A site that mixes arginines with exposed hydrophobic side chains and loop backbone poses a chemical problem: a binder must accommodate charge, cover greasy surface and satisfy hydrogen bonds all at once. Here the site belongs to an SRPBCC family protein from Streptomyces, and the binder is an antibody Fv. All structures are modeled, so read every effect on binding as a prediction.

Target sequence: MSKTVSESIEIQAPPKAVYDAVTNVADMGRWSPECTGAAVESPAVRVGMRFTGHNNSAKGRPWNTNCTVTQADDARRFTFDVARIGLSIATWSYAFEPIGDGRATKVTETWTDSRGSIMHFIGPRVSGVHDRATHNRQTMKVTLQRLKEALESPGRSTA

Starting design: VH: EVQLVQSGAEVKKPGSSVKVSCKASGGSFNNDVFSWVRQAPGQGLEWMGGIFRFLGVTNYAQKFQGRVTITADESTSTAYMELSSLRSEDTAVYYCARDTYDTGGDSHSWGQGTLVTVSS VL: NFMLTQPHSVSESPGKTVTISCTRSSGSFSSYNFYWYQQRPGSAPTTVIYRDNERPSGVPDRFSGSIDSSSNSASLTISGLKTEDEADYYCQSLDKSTLNYVFGGGTKLTVL

A model of the two together, with the target as the first chain:
């Protein structure tokens, strides 16, 4: 079973500016309440680009994630897979839709729980799935709001 | 700083069982993958099975299904491998290996090995 | 499970570069799924590359890992070869269809 959660926000910035902010994954710590940063293998965003997400748990314990970009459609969509030991555990996707004359963007952030795809190995005795959907919905709202604030602040950079 | 310390060498008779321990220090025990790997004299490495703690799954290689049991004790941060119905061809060095995503030290490491000799 | 194929042996002179291949016989390619181990005679294996191309602390940067999705394979490259690099090298990968790890048969590296 796969859970999917989406959240949207309107940002007063063109789609390209929002896309460039989101795809600069080294800055994820500015937006995400859980991510503290990322290490990238190259500065160019492309399908197949790998990066390591750096995270803290609620107790401050650091941990890493292995990420691979699976979609990088300039100013339209950015998607990456999160894996552990080569097994996909989550997919994150960002869609950027122009609003009006293109001065604003509807950003939709989508999280898909991929752990359900491996449940057939462990059968019906798997205990309940974590309520990741409720937790992630809250952190996704925070991420989108922080992104909006950064891109709409006075002195916003020339993205 | 992640270290795996295994129990000492054992000499066993055919038909008996052996239980090898692997005590982990450092890192998050509950998010780790522990593998048991053996190496017969002059041979390569052979995966026996593993416990994928982040999934709650224990899997075994088909060759060992029914003879091997892999368990873990969170309170002591120790993984175990028990091999039953021992035969002379089970004479080997048995290794534990750990894969973790905790950033405190090496993300993948090996124990020192445990020699199990099966002889009549 | 798929099989992992490595050359039985490779040799090269000190200071030169060697590449050891590891090819999966089947299965969907995935990232972060190849590991490389060095084993010197009489010693436990040690990890030299994990998750395709990452090095544990203490492994010199002359060891590098790469993957090739089109050939469903991985490579271990050792540059600036030293006599201390003479060892057996094993690749490992996870078969996602069975959740079993698979080892290659090992490659004996001789530095001469």

Numbering runs sequentially along each chain. Binder residues are marked heavy or light, and all others belong to the target.

What comes of aspartate in place of heavy Asn31, glycine in place of heavy Thr103 and tryptophan in place of light Tyr32?

This mutant scores above the start and becomes the current lead. Tryptophan gives up tyrosine's hydrogen bond to Arg50 but still lies against Arg50 and Asn66, reaches Ala83, and hydrogen-bonds to Thr68 and, backbone to backbone, Gly86. Heavy Asp31 keeps a backbone hydrogen bond to Arg84, heavy Gly103 makes no steady contact, and heavy Tyr101 loses its bonds to Asn64 and Asn66. The larger ring plausibly helps, though the changes are not separated.

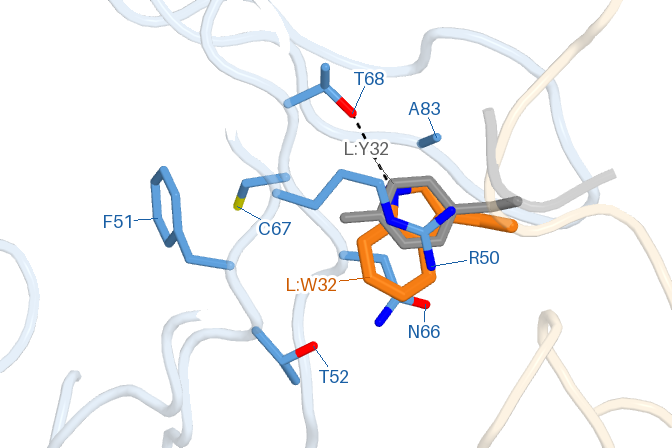
Tryptophan (orange) in place of light Tyr32 (gray), with target residues including Arg50, Asn66 and Thr68 in blue. The close-ups each come from a single predicted structure, whose polar contacts are dashed; only those that persist from model to model count as bonds in the text.

How does the current lead respond to arginine in place of heavy Gly27, phenylalanine in place of heavy Asn59 and methionine in place of light Leu99?

The mutant ranks about level and is not kept. Phenylalanine gains contact with Ile122, and methionine with Leu87 and Ile122. The arginine sits near Arg61, where repulsion may offset that added packing.

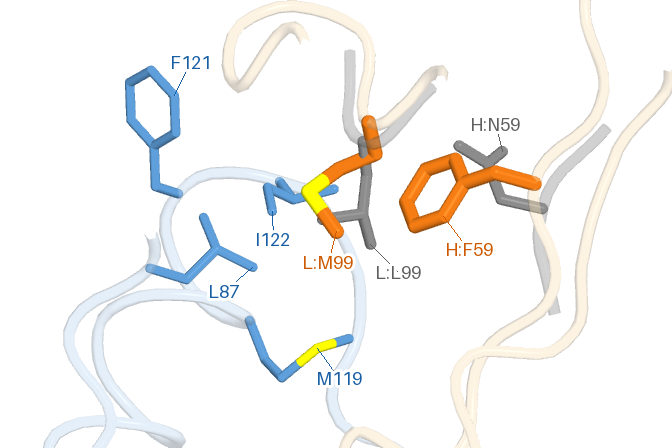
Methionine in place of light Leu99 and phenylalanine in place of heavy Asn59, with Leu87 and Ile122.

What about alanine in place of heavy Val33, glycine in place of light Ser30 and tyrosine in place of light Trp32?

This scores far below the current lead. Of tryptophan's partners, tyrosine retains only Asn66, while the other changes remove faint contacts with Arg84 and Gly86. Losing the broad indole ring is a likely cost.

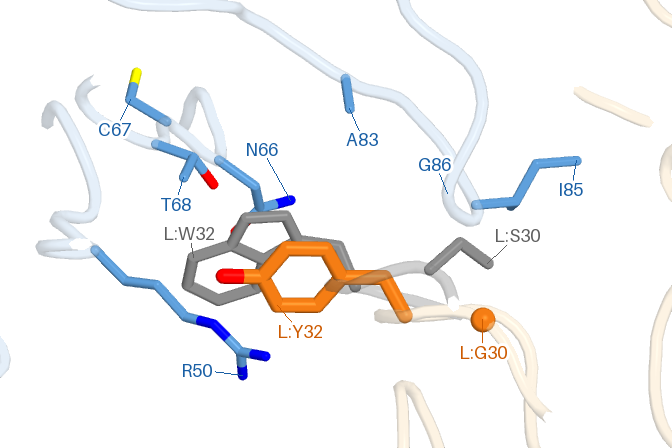
Tyrosine in place of light Trp32 and glycine in place of light Ser30, with Arg50, Asn66 and Gly86.

Where does a mutant rank with glycine in place of heavy Phe54, serine in place of heavy Asp99 and isoleucine in place of light Tyr101?

It ranks far lower. In the current lead, heavy Phe54 nestles against Arg84, Ile85 and Ile89, heavy Asp99 hydrogen-bonds to Arg84, and light Tyr101 grazes Ile85. The mutant cannot be placed reliably on the target, so its contacts are unknown, although removing the phenyl ring may leave hydrophobic surface uncovered.

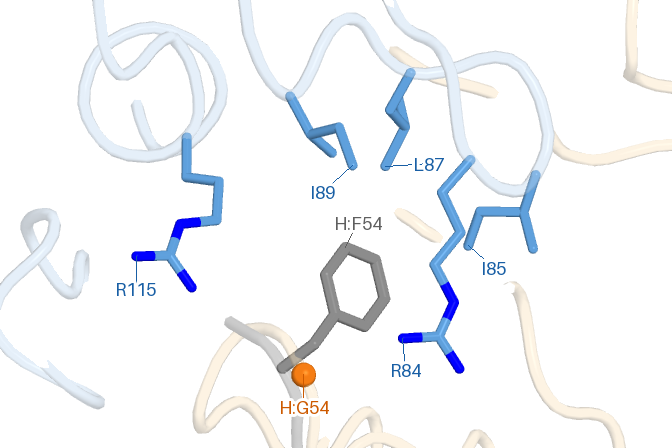
Glycine in place of heavy Phe54, laid onto the earlier design's pose, with Arg84, Ile85 and Ile89.

What follows from isoleucine in place of both heavy Thr58 and light Leu94?

The mutant ranks higher and becomes the current lead. Threonine had no steady partner, whereas heavy Ile58 rests against Pro124 and Val126 and forms a backbone hydrogen bond with Pro124. Heavy Gly56 also pairs with the Val126 backbone. Light Ile94 meets Ile85 and Leu87 just as leucine did, so the newly engaged target loop seems the likelier explanation.

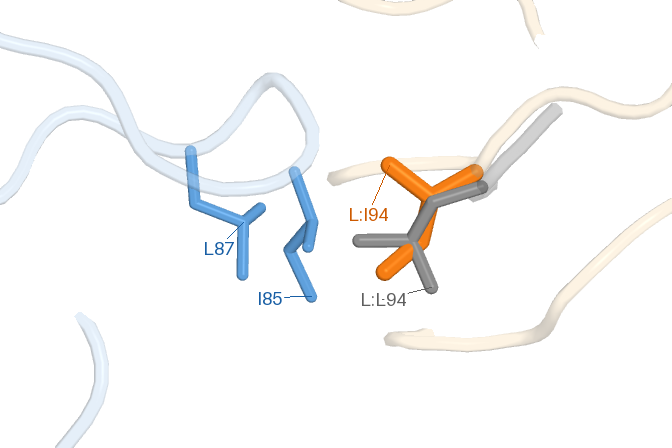
Isoleucine in place of light Leu94, with Ile85 and Leu87.

How do serine in place of heavy Asn30, glutamine in place of heavy Tyr101 and valine in place of light Phe34 fare?

Together they score above the current lead and are all carried forward. Tyrosine leaned on Trp63; glutamine instead lies along Arg84 and hydrogen-bonds to the Asn64 backbone through both its main chain and its side chain. Heavy Gly103 gains a backbone bond with Pro62. The other changed positions lack steady contacts before and after, suggesting that the slender amide suits this strand.

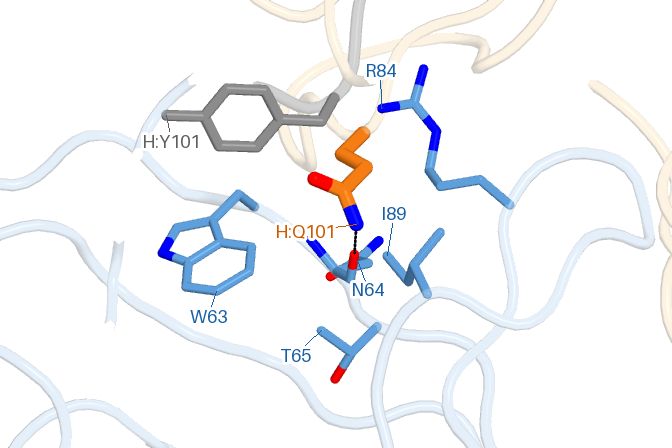
Glutamine in place of heavy Tyr101, with Trp63, Asn64 and Arg84.

What happens with valine in place of heavy Leu55 and leucine in place of heavy Val57?

The ranking is about the same, and the current lead stays. Valine keeps Arg115 and Ile118 and adds Met119, while leucine keeps Arg125 and trades Phe121 for Ile118. This patch appears to tolerate a reshuffling of aliphatic side chains.

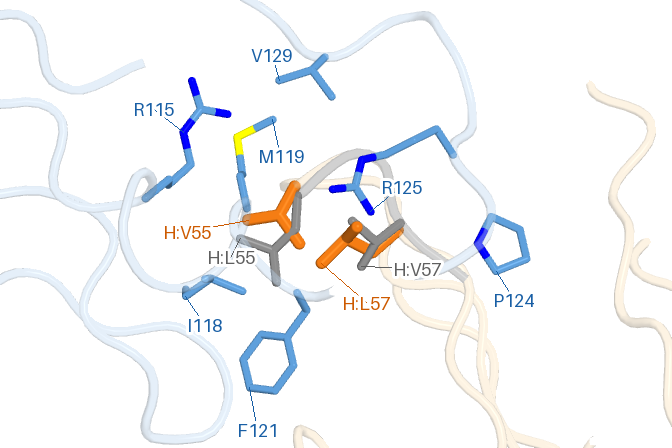
Valine in place of heavy Leu55 and leucine in place of heavy Val57, with Arg115, Ile118 and Arg125.

What is the effect of proline in place of heavy Gly104, glycine in place of light Ser31 and arginine in place of light Trp32?

The mutant scores far below the current lead. Tryptophan spanned Arg50, Phe51, Asn66, Cys67 and Ala83; arginine retains only the like-charged Arg50 and loses the bonds to Thr68 and Gly86. The other changed positions only skim the target, so lost packing and repulsion are plausible causes, though proline and glycine could also reshape their loops.

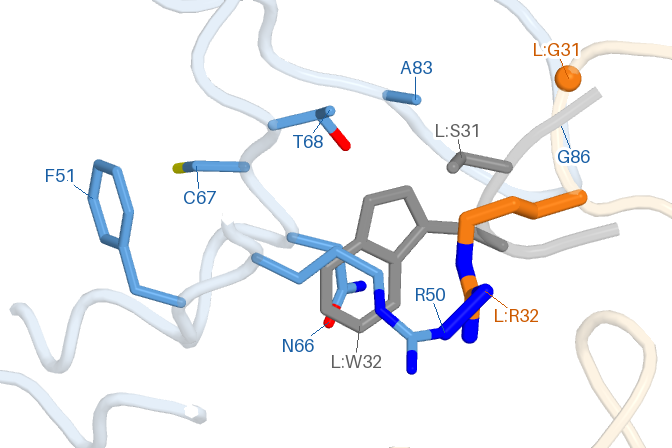
Arginine in place of light Trp32 and glycine in place of light Ser31, with Arg50, Thr68 and Gly86.

What results from glutamate in place of heavy Gly56, serine in place of heavy Asp99 and tyrosine in place of light Ser31?

This ranks far lower. Glutamate gains a salt bridge to Arg125, but glycine's backbone bond with Val126 disappears. Serine loses aspartate's salt bridge and hydrogen bond to Arg84, and heavy Phe52 leaves Ile85. Tyrosine's packing against Arg50 and Thr68, and a substitute bridge from heavy Asp32 to Arg84, apparently cannot compensate.

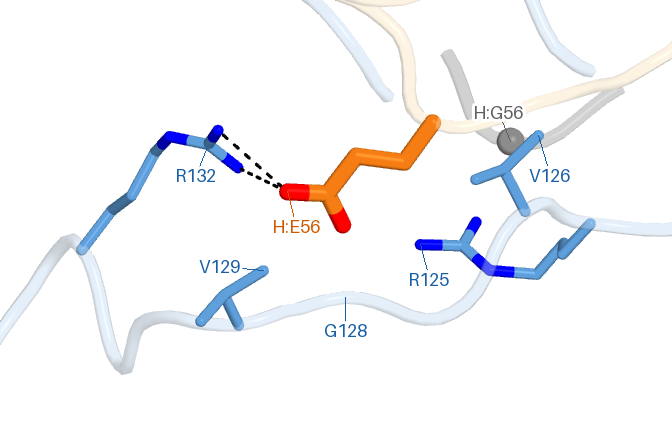
Glutamate in place of heavy Gly56, with Arg125, Val126 and Gly128.

How does a mutant score with threonine in place of heavy Val57, isoleucine in place of heavy Gly104 and arginine in place of light Trp32?

It scores below the current lead. Threonine exchanges contact with Phe121 and Arg125 for a bond to the Pro124 backbone, and isoleucine settles against Pro62. This time arginine keeps Asn66 and Gly86 and bonds to the Phe51 and Cys67 backbones, which may soften the cost of a positive charge beside Arg50.

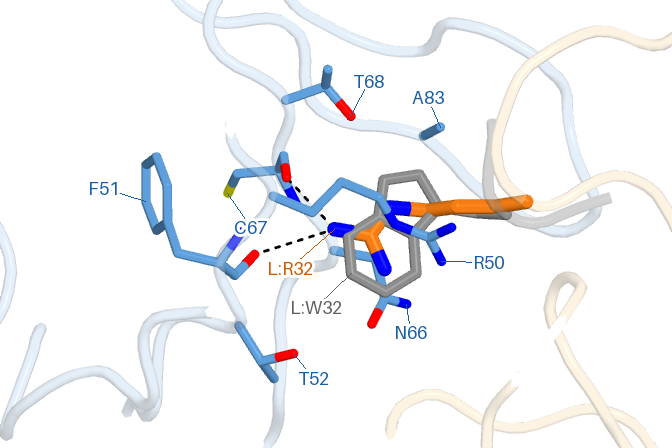
Arginine in place of light Trp32, with Arg50, Phe51 and Cys67.

What comes of tyrosine in place of heavy Leu55, glutamate in place of heavy Asp102 and lysine in place of light Tyr35?

The combination ranks far lower. Tyrosine keeps leucine's partners and adds Leu87 and a bond to the Ser88 backbone, while the other positions have little contact either way. However, heavy Phe52 loses Ile85, and the backbone bonds from heavy Asp31 to Arg84 and heavy Phe54 to Arg115 vanish. The bulkier ring may displace its neighbors.

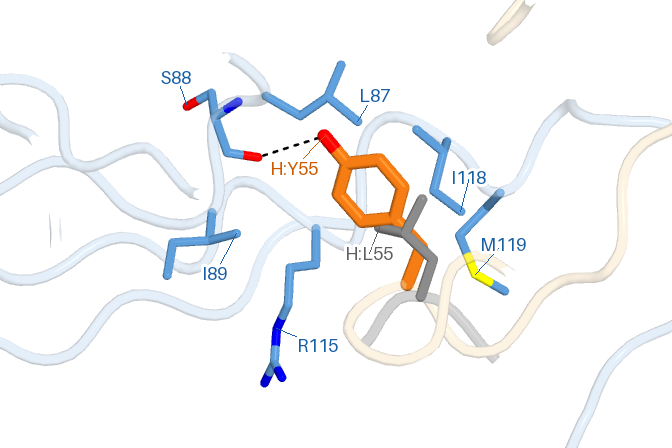
Tyrosine in place of heavy Leu55, with Leu87, Ser88, Arg115 and Ile118.

What about isoleucine in place of heavy Val33, tyrosine in place of light Trp32 and tryptophan in place of light Tyr101?

This mutant scores far below the current lead. Light Tyr32 hydrogen-bonds to Arg50 and the Cys67 backbone but forfeits Phe51, Thr68, Ala83 and Gly86. Isoleucine makes firmer contact with Arg84 and Ile85, yet heavy Asp99 loses Ile85, and light Trp101 finds no steady partner. The smaller ring at light position 32 probably contributes.

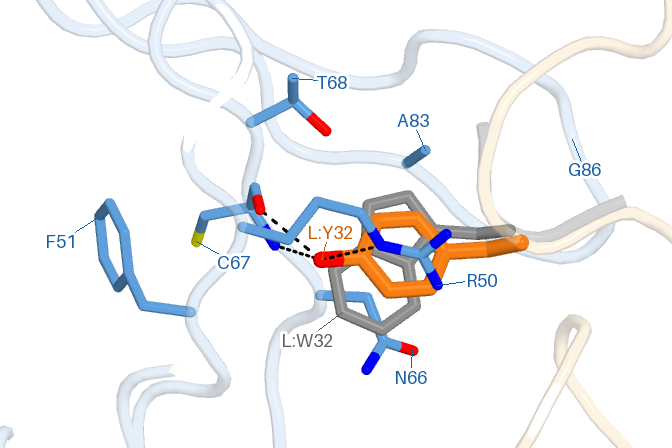
Tyrosine in place of light Trp32, with Arg50, Asn66 and Cys67.

Where do arginine in place of heavy Gly27 and serine in place of light Glu54 leave the design?

It ranks level with the current lead, which is retained. Arginine, like glycine, only brushes Arg61, and serine gives up marginal contact with Thr52 and Asn66. Both positions seem peripheral here.

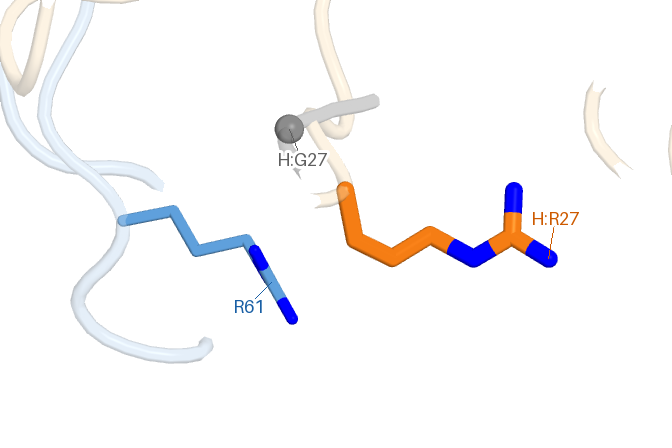
Arginine in place of heavy Gly27, with Arg61.

What happens with tyrosine in place of heavy Gln101, leucine in place of heavy Asp102 and threonine in place of light Ser30?

The mutant ranks lower. Tyrosine and leucine both press against Trp63, and threonine preserves serine's bond to the Gly86 backbone. Glutamine's bonds to Asn64 are gone, suggesting that extra hydrophobic contact does not replace them.

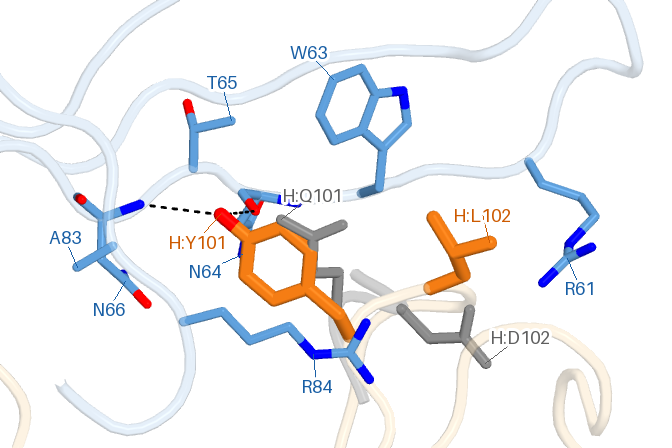
Tyrosine in place of heavy Gln101 and leucine in place of heavy Asp102, with Trp63, Asn64 and Arg84.

How do alanine in place of heavy Val33 and tyrosine in place of both heavy Gln101 and light Trp32 fare?

They score below the current lead. Heavy Tyr101 again lacks the Asn64 bonds, light Tyr32 keeps Gly86 but misses Phe51, Thr68 and Ala83, and alanine, like valine, hardly reaches the target. Either tyrosine could account for the drop.

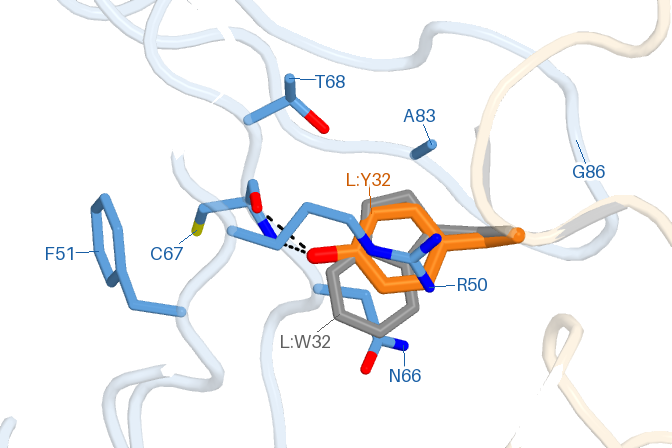
Tyrosine in place of light Trp32, with Arg50, Cys67 and Gly86.

The best design overall is the sixth mutant, which ranks far higher than the start and has a confidently predicted interface. It carries heavy Ser30, Asp31, Ile58, Gln101 and Gly103, with light Trp32, Val34 and Ile94.

Final design: VH: EVQLVQSGAEVKKPGSSVKVSCKASGGSFSDDVFSWVRQAPGQGLEWMGGIFRFLGVINYAQKFQGRVTITADESTSTAYMELSSLRSEDTAVYYCARDTQDGGGDSHSWGQGTLVTVSS VL: NFMLTQPHSVSESPGKTVTISCTRSSGSFSSWNVYWYQQRPGSAPTTVIYRDNERPSGVPDRFSGSIDSSSNSASLTISGLKTEDEADYYCQSIDKSTLNYVFGGGTKLTVL

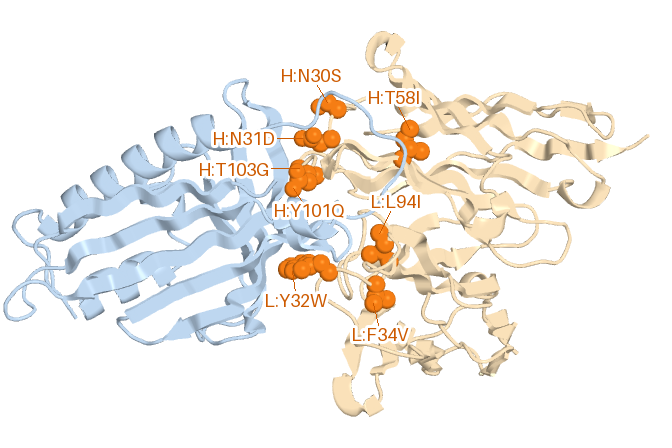
The final complex, with the target pale blue, the binder pale orange and side chains that differ from the start as orange spheres.

The predictions favor tryptophan at light position 32, spread across Arg50, Asn66 and Ala83. Every mutant replacing it with tyrosine or arginine ranks lower, though always alongside other changes. Around Arg84, Ile85 and Leu87, they favor an acid at heavy position 99, aromatic rings at heavy positions 52 and 54, and an aliphatic side chain at light position 94. They also favor backbone pairing, with heavy Gly56 and Ile58 along Pro124 and Val126, and heavy Gln101 and Gly103 along Asn64 and Pro62.

Heavy positions 55 and 57 appear to accept either valine or leucine. The models argue against a positive charge at light position 32, against trimming heavy Phe54 or Asp99, and against adding bulk or salt bridges at the expense of backbone hydrogen bonds.